Interviewer: The target is a CARDB domain-containing protein from Methanosarcina: MTPDEGEYSSVSVEDIEVKSLSEEYSTPSSEGKGDVLNVTACIINADKADSSALLILFELKNTDSSEPSSSREVATKNVELDSIKGRSMLYQSVQLTVPGPGTYDIDVFVSEEGKTPSTGLGMVFLVGEEGEVGTF

The starting nanobody, numbered sequentially along its chain, is: EVQLLESGGGEVQPGGSLRLSCAASGFTVSSNIMSWYRQAPGKQREWVSVIARFGHTFYAESVKGRFTISRDNAKNTLYLQMSSLRAEDTAVYYCAKLPQEDDPGNYSYWGQGTLVTVKP

Predicted complex (target, then binder):
């Protein structure tokens, strides 16, 4: 079956930004240490019409070399939106806590009710010993 | 204490139907984002369907048009009506409560799972 453009969502994730909220946000205990990250996705509606209801999924996985890169979900957050206006963009943020230093993969997906979802977007980043965030 | 108990799994022939149930306690199903995931042997767990707090529903492409997620708020129960089942739908199905952006924790809560086997 050939997809119809009217069946696919025109809402997509265009960019992801990850920032540490604080270098000093660590707990005093190294075993319980967690850093709070602000993850912002840029979501665009390329259609002329306003979108229907949306669900945005933020999925964080640990990609450390000591584990299979796809096997470890660390955190997730979901955002419900009523609509994004036609030919407009929206920045959506969530806070996620990581358990400590390491290499992480963030994937962001958007689903539109009644439509086939577009491809999501992913990004790999590093959390350093001081809570700093770096990209590769 | 959040608890999720799936039921309704079993063996079915291709083209058949099953209805999965997830009895929830410790929270209100209608006030939370609820979902079904599945995990086939040797595969990663994958998203199947979500029902949002306001009742909007979302489906993975592989199940759209064949599966229907719903809830019964009076029974505090989530359902997955599966029809036109195929061999590739064979998996353990998990009910989940998903965290929202304003929840304090990162956690999805999972049930124990119920096995669905579609005979080849």
């Amino acid at each position: 079956m050939t997809p119809d453009e009217g069946e696919y969502s025109s809402v997509s994730v265009e960019d992801i930004e990850v920032k540490s909220l604080s270098e000093e946000y660590s707990t005093p205990s190294s075993e319980g240490k967690g850093d709070v990250l602000n993850v912002t996705a840029c979501i665009i509606n390329a259609d002329k019409a306003d979108s229907s209801a949306l669900l945005i999924l933020f999925e964080l996985k640990n990609t450390d070399s000591s584990e299979p890169s796809s096997s470890r979900e660390v955190a997730t957050k979901n955002v419900e939106l009523d609509s994004i206006k036609g030919r407009s963009m929206l920045y959506q943020s969530v806070q996620l806590t990581v358990p400590g230093p390491g290499t992480y993969d963030i994937d962001v997906f958007v689903s539109e009710e009644g439509k086939t979802p577009s491809t999501g977007l992913g990004m790999v980043f590093l959390v350093g010993e001081e809570g700093e965030v770096g990209t590769f | 204490e959040v608890q999720l108990l799936e039921s309704g799994g079993g063996e079915v022939q291709p083209g058949g139907s099953l209805r999965l149930s997830c009895a929830a306690s410790g929270f209100t199903v209608s006030s939370n984002i609820m979902s079904w995931y599945r995990q086939a042997p040797g595969k990663q767990r994958e998203w199947v369907s979500v029902i949002a707090r306001f009742g909007h529903t979302f489906y993975a492409e592989s199940v759209k048009g064949r599966f229907t997620i719903s809830r019964d708020n009076a029974k505090n129960t989530l359902y997955l009506q599966m029809s036109s089942l195929r061999a590739e739908d064979t998996a353990v199905y998990y009910c989940a409560k998903l965290p929202q952006e304003d929840d304090p924790g990162n956690y999805s809560y999972w049930g124990q799972g119920t096995l669905v086997t579609v005979k080849p």

Designer: All structures and binding effects here are computed rather than measured.

Interviewer: Would Y59L with N106I be a step backward for this binder?

Designer: Yes, predicted binding worsens sharply. The binder's Tyr59 only grazes target Pro117, but its Asn106, in CDR3, rests on target Ala75, pairs backbones with Thr76 and hydrogen-bonds to the Thr97 backbone. Isoleucine cannot make that side-chain bond, which may matter, though the mutant has no reliable pose to check.

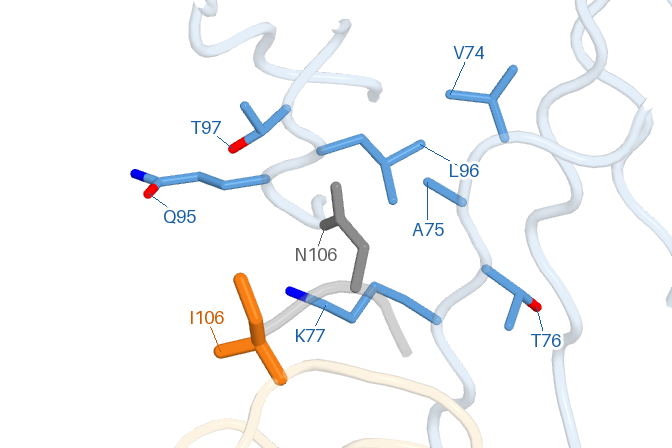
N106I is overlaid on the earlier pose near target Ala75, Thr76 and Thr97, with the old side chain gray, the new one orange and target residues blue. Here and below, any dashes link polar atoms that lie close in one sampled model; the description keeps to bonds found in a majority of the models.

Interviewer: Can I order H56Y with L98H without worrying about losing binding?

Designer: No, expect a large drop. The binder's His56, in CDR2, lies against target Ala53 and hydrogen-bonds to Glu113, while its Leu98 leans on target Asn78. Tyrosine is longer than histidine, and histidine more polar than leucine. Either could spoil the fit, but the mutant's placement is uncertain.

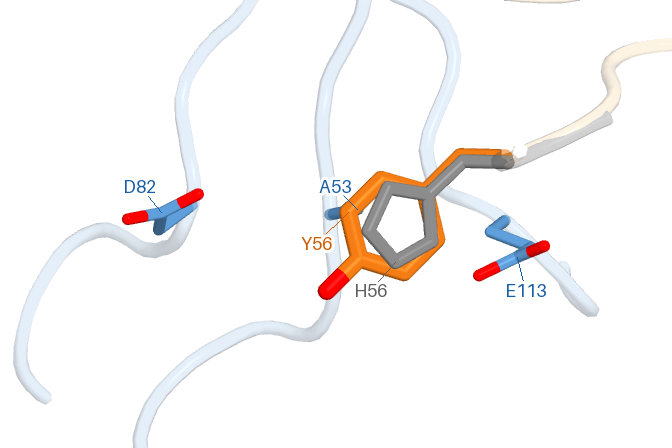
H56Y is overlaid on the earlier pose beside target Ala53, Asp82 and Glu113.

Interviewer: How would L98H with Q100G change engagement with the target?

Designer: It greatly weakens predicted engagement, leaving no dependable pose. The binder's Gln100 only skims target Lys77, Asn78 and Glu80. Another loss involving L98H suggests that leucine suits the spot against target Asn78, although glycine could also loosen CDR3.

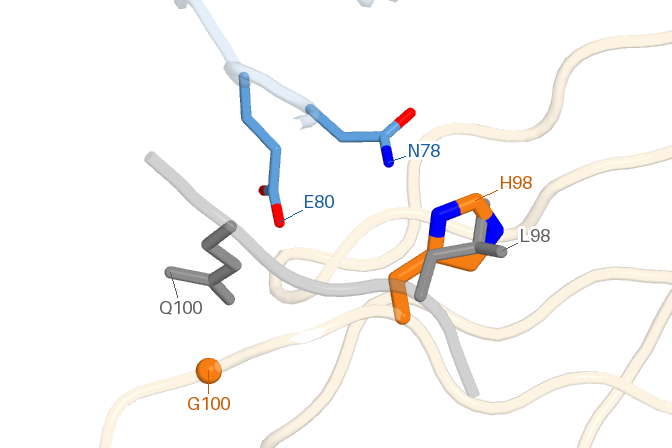
L98H and Q100G are superimposed on the earlier pose near target Asn78 and Glu80.

Interviewer: Choose one label for F54A with S108N: beneficial, detrimental or neutral.

Designer: Beneficial, by a large predicted margin, so this becomes the running best. Before and after, binder position 54 only brushes target Glu80, and binder position 108 only brushes target Thr76. Shedding a bulky, little-used aromatic ring might help, but the contacts don't explain the gain or say which edit supplies it.

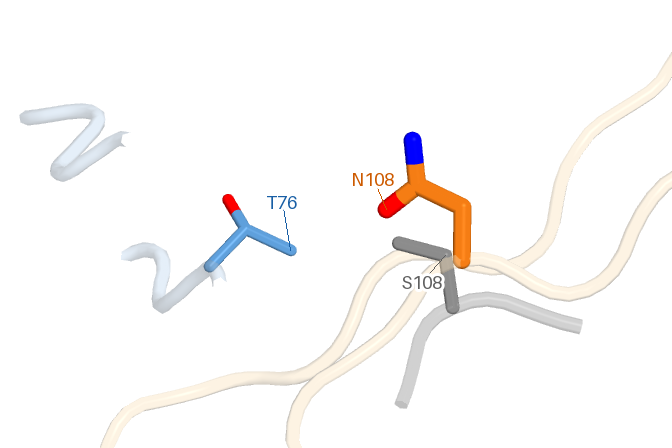
S108N is shown beside target Thr76.

Interviewer: Would adding Y59V and E101H set that design back?

Designer: Yes, modelled binding falls steeply, with no trustworthy pose. The binder's Glu101 pairs backbones with target Asn78 and rests on Val79, along a strand. Histidine could keep a backbone bond, but gives up a negative charge that may suit nearby target Lys77. Losing the binder's Tyr59 ring might separately disturb CDR2.

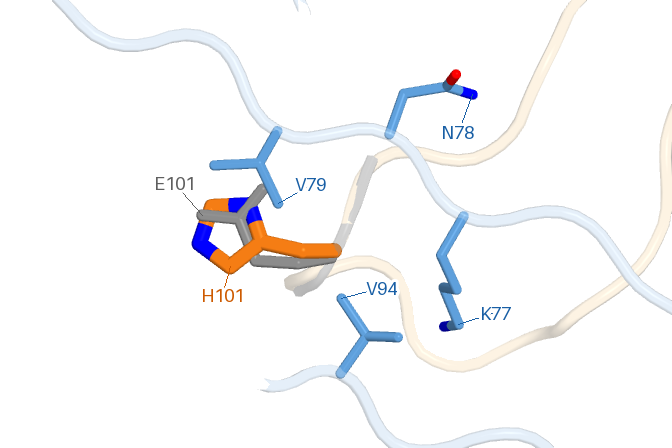
E101H is shown with target Lys77, Asn78, Val79 and Val94.

Interviewer: Is A52H with E101F safe to order?

Designer: No, binding is predicted to drop heavily. The binder's small Ala52 sits against target Glu80, where histidine may not fit. Phenylalanine at binder position 101 replaces a flexible acid with a rigid ring beside target Asn78 and Val79. Without a credible pose, I can't separate these effects.

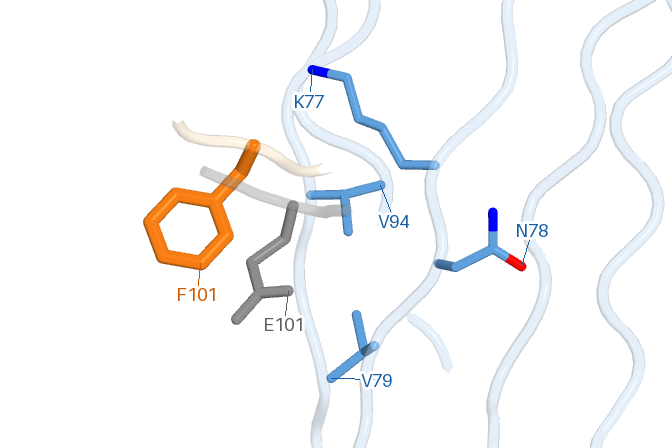
E101F is laid onto the earlier pose near target Lys77, Asn78 and Val79.

Interviewer: What do H56Y and T57R do to engagement?

Designer: They weaken it greatly in the prediction. The binder's Tyr56 still lies against target Ala53 and Glu113, but loses histidine's hydrogen bond to Glu113. Its Arg57 keeps the backbone bond that threonine makes to the same glutamate. The missing bond is a plausible cause, though arginine's bulk may contribute.

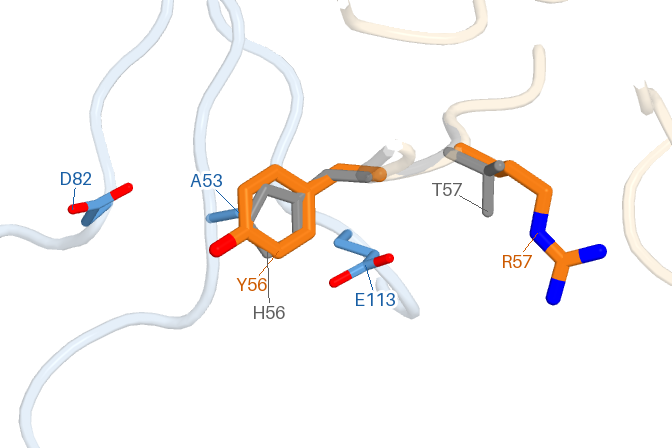
H56Y and T57R are shown with target Ala53, Asp82 and Glu113.

Interviewer: Is T57K with G105S beneficial, detrimental or neutral?

Designer: Beneficial, as computed, and both edits join the running best. The binder's Lys57 retains the backbone bond to target Glu113, and its Ser105, like glycine, just grazes target Lys77. Elsewhere, binder Glu61 gains a hydrogen bond to target Thr116, while binder Lys64 loses its bond to the target's Gly114 backbone. Lysine may complement the acidic target loop, or serine may steady CDR3.

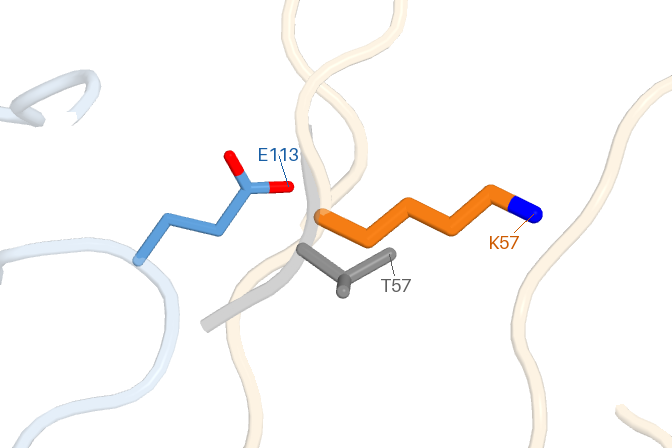
T57K is shown beside target Glu113.

Interviewer: Would R53Y with Q100I be a step backward?

Designer: Yes, a long one for predicted binding, and the pose becomes unreliable. The binder's Arg53 holds target Glu80 through packing, a backbone hydrogen bond and a salt bridge. Tyrosine lacks the charge for that bridge, which seems a likelier problem than replacing the binder's loosely engaged Gln100.

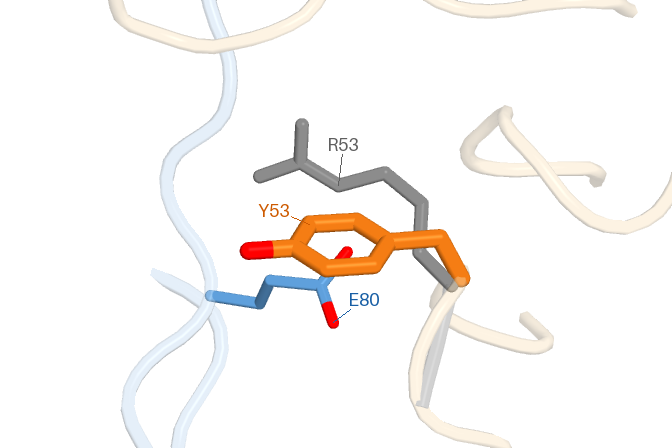
R53Y is overlaid on the earlier pose beside target Glu80.

Interviewer: Can I order P99V with N106S and count on keeping binding?

Designer: No, predicted binding drops. The binder's Val99 keeps proline's backbone bonds to target Asn78 and its contact with Thr76, but not with Lys77. Binder Ser106 preserves the contacts with target Ala75 and Thr76. The binder's Glu61 loses its bond to target Thr116, while its Lys64 and Ser105 gain contacts with target Lys115 and Lys77, respectively. These mixed changes give no clear cause, though proline's rigidity may be missed.

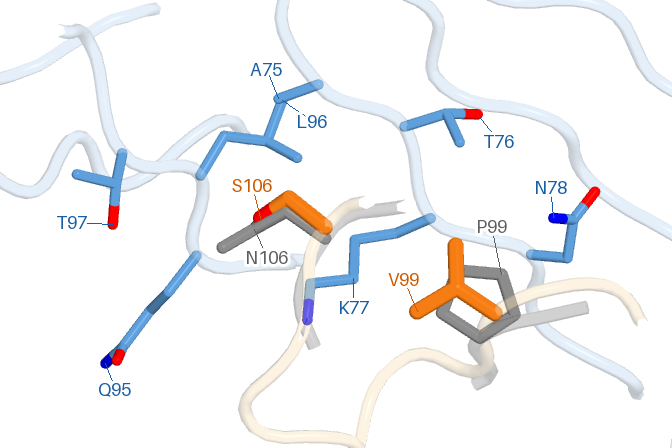
P99V and N106S are shown along target Ala75, Thr76, Lys77 and Asn78.

Interviewer: How would R53I with K57D alter engagement?

Designer: Modelled engagement becomes far weaker, with no settled pose. Isoleucine cannot form the salt bridge from binder Arg53 to target Glu80. Aspartate at binder position 57 puts negative charge near target Glu113, where lysine bonds through its backbone. Both edits plausibly make CDR2 a poorer match for these acids.

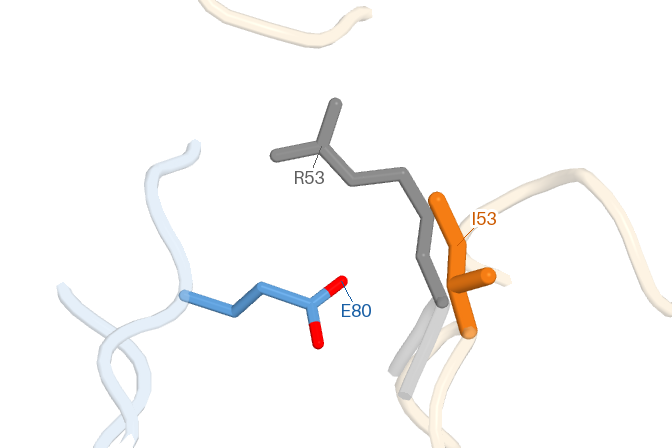
R53I is shown beside target Glu80.

Interviewer: Which label fits H56N with Y107N: beneficial, detrimental or neutral?

Designer: Detrimental, and strongly so in the prediction. Asparagine can hydrogen-bond, but may not span target Ala53 and Glu113 as the binder's His56 does. Binder Tyr107 hardly meets target Thr76, yet its ring could support CDR3. The pose is too uncertain to decide between them.

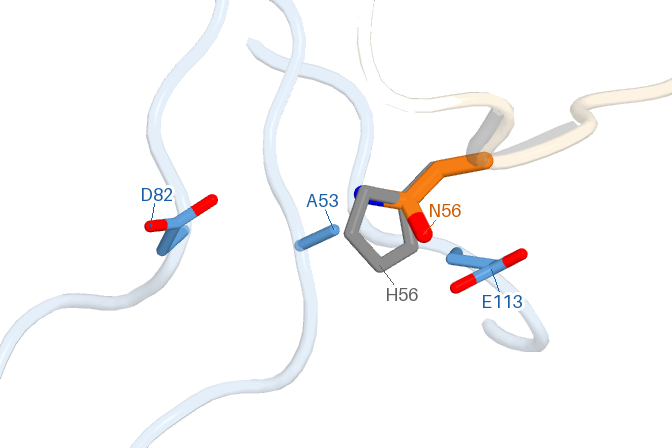
H56N is laid onto the earlier pose near target Ala53, Asp82 and Glu113.

Interviewer: Would P99V with D103G move the binder backward?

Designer: Yes, computed binding is much worse. The binder's Val99 retains proline's contacts with target Thr76, Lys77 and Asn78, but its Gly103 loses aspartate's backbone bond to target Lys77. Binder Glu61 also switches its hydrogen bond from target Thr116 to Tyr8. Removing proline and adding glycine may leave CDR3 too flexible, and losing an acid near target Lys77 could add to the cost.

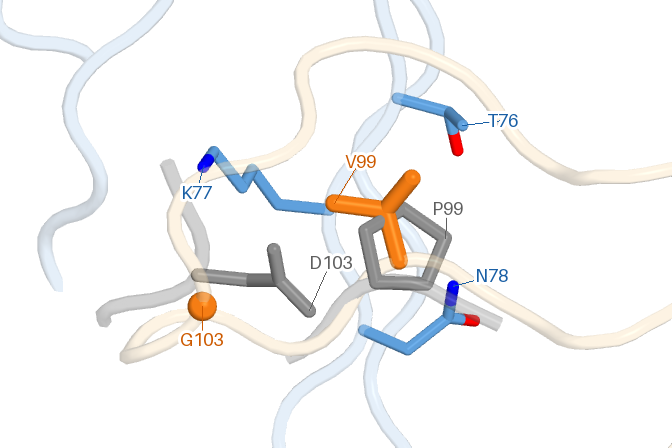
P99V and D103G are shown with target Thr76, Lys77 and Asn78.

Interviewer: Could I order A52R with P99K without risking binding?

Designer: No, expect a severe loss, and no convincing pose emerges. Arginine might seem a good partner for target Glu80, but the binder's Ala52 already touches it, so room may be scarce. Lysine at binder position 99 removes a ring that probably helps align the backbone with target Asn78.

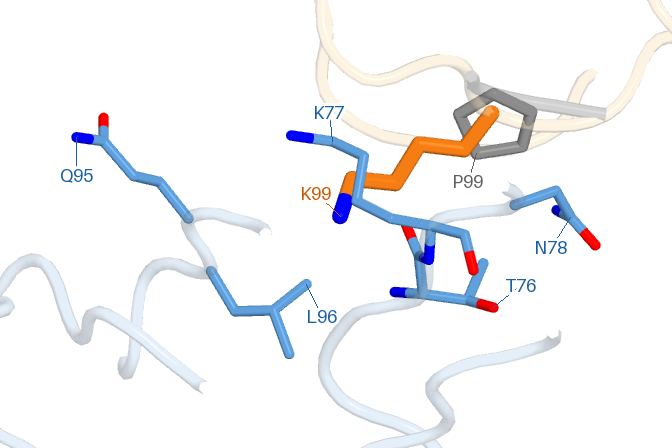
P99K is superimposed on the earlier pose near target Thr76, Lys77 and Asn78.

Interviewer: How does engagement respond to Q100S with Y107H?

Designer: It strengthens in the prediction, making this the running best. Where the binder's Tyr107 only skims target Thr76, His107 hydrogen-bonds to the target's Val74 backbone. Binder Ser100 stays as marginal as glutamine beside target Lys77 and Asn78. The binder's Lys64 also regains its bond to target Gly114, and its Ser105 backbone bonds to target Lys77. Extending the grip along the strand may explain the gain, though neither edit is tested alone.

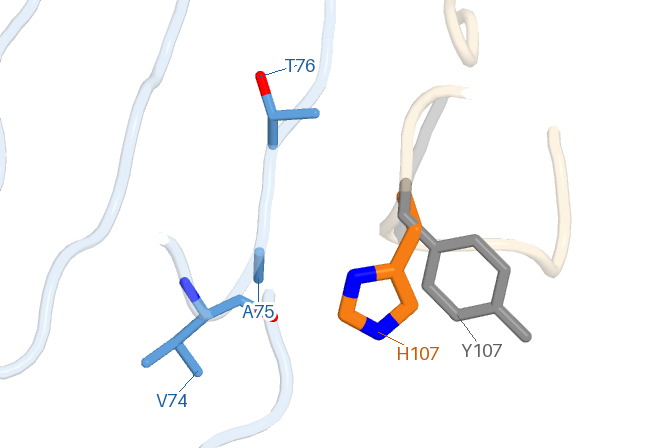
Y107H is shown with target Val74, Ala75 and Thr76.

Interviewer: Would you call A52K with D103Y beneficial, detrimental or neutral?

Designer: Detrimental, with a large predicted loss and no reliable placement. Lysine is another long replacement for the binder's Ala52 against target Glu80, consistent with crowding. But tyrosine also removes the charge of binder Asp103, whose backbone bonds to target Lys77, so either edit could be responsible.

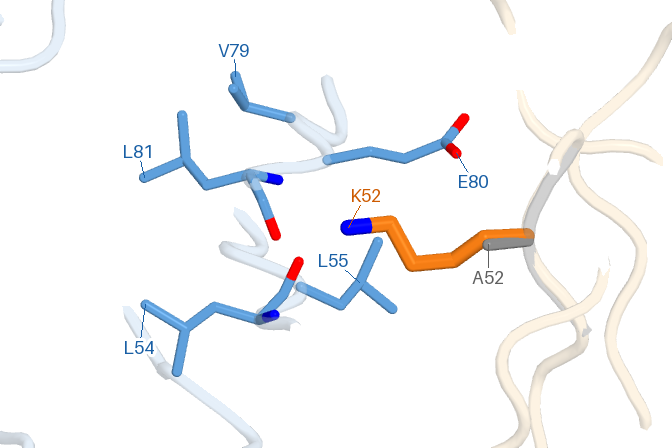
A52K is overlaid on the earlier pose among target Leu54, Leu55, Val79, Glu80 and Leu81.

Interviewer: Would F58L with P99L be a step backward?

Designer: Yes, predicted binding deteriorates badly, and the pose is unresolved. The binder's Phe58 spreads across target Ala53, Leu54 and Leu55, and Ser111 through Glu113. Leucine remains hydrophobic but probably cannot cover that patch like a flat ring. Replacing binder Pro99 may also unsettle the pairing with target Asn78.

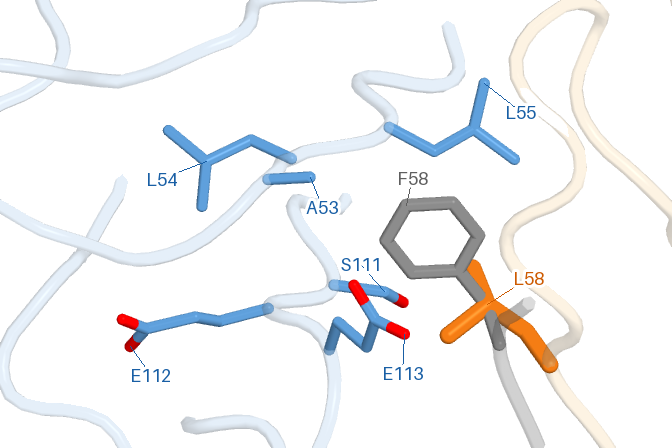
F58L is shown against target Ala53 to Leu55 and Ser111 to Glu113.

Interviewer: Which design ranks highest overall?

Designer: The one carrying F54A, T57K, Q100S, G105S, Y107H and S108N, which is predicted to bind far better than the start, with a confidently modelled interface: EVQLLESGGGEVQPGGSLRLSCAASGFTVSSNIMSWYRQAPGKQREWVSVIARAGHKFYAESVKGRFTISRDNAKNTLYLQMSSLRAEDTAVYYCAKLPSEDDPSNHNYWGQGTLVTVKP

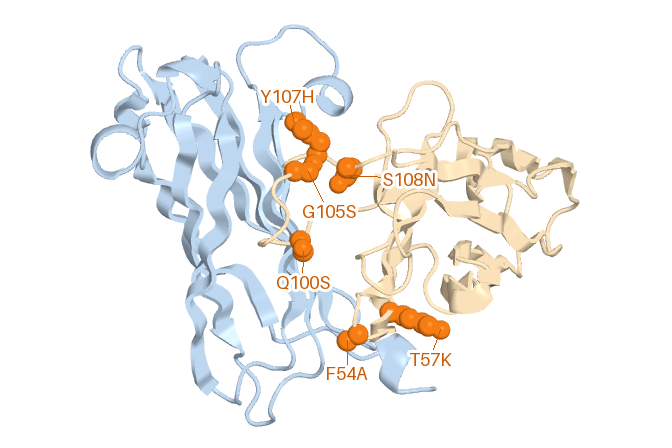
The whole final complex shows the target in pale blue and the binder in pale orange, with side chains that differ from the start as orange spheres.

Interviewer: What does this target want from a binder?

Designer: The predictions favor a CDR2 that matches acids and covers a hydrophobic patch. That means a small Ala52 and a positive Arg53 at target Glu80, His56 hydrogen-bonding to target Glu113 with binder Lys57 alongside, and an aromatic Phe58 over target Ala53 to Leu55.

They also favor a CDR3 that follows the target strand from Val74 to Val79. The binder's Pro99, Glu101 and Asn106 supply backbone pairing, its Leu98 adds nonpolar packing, and its Asp103, Ser105 and His107 add hydrogen bonds. Lightly engaged binder positions 54, 100 and 108 accept small or polar side chains.

Because the edits come in pairs, individual preferences remain inferences. Still, the predictions argue against enlarging binder position 52, removing the charge at 53, replacing His56, shrinking Phe58 or Tyr59, or giving up the proline and acidic residues along the target strand.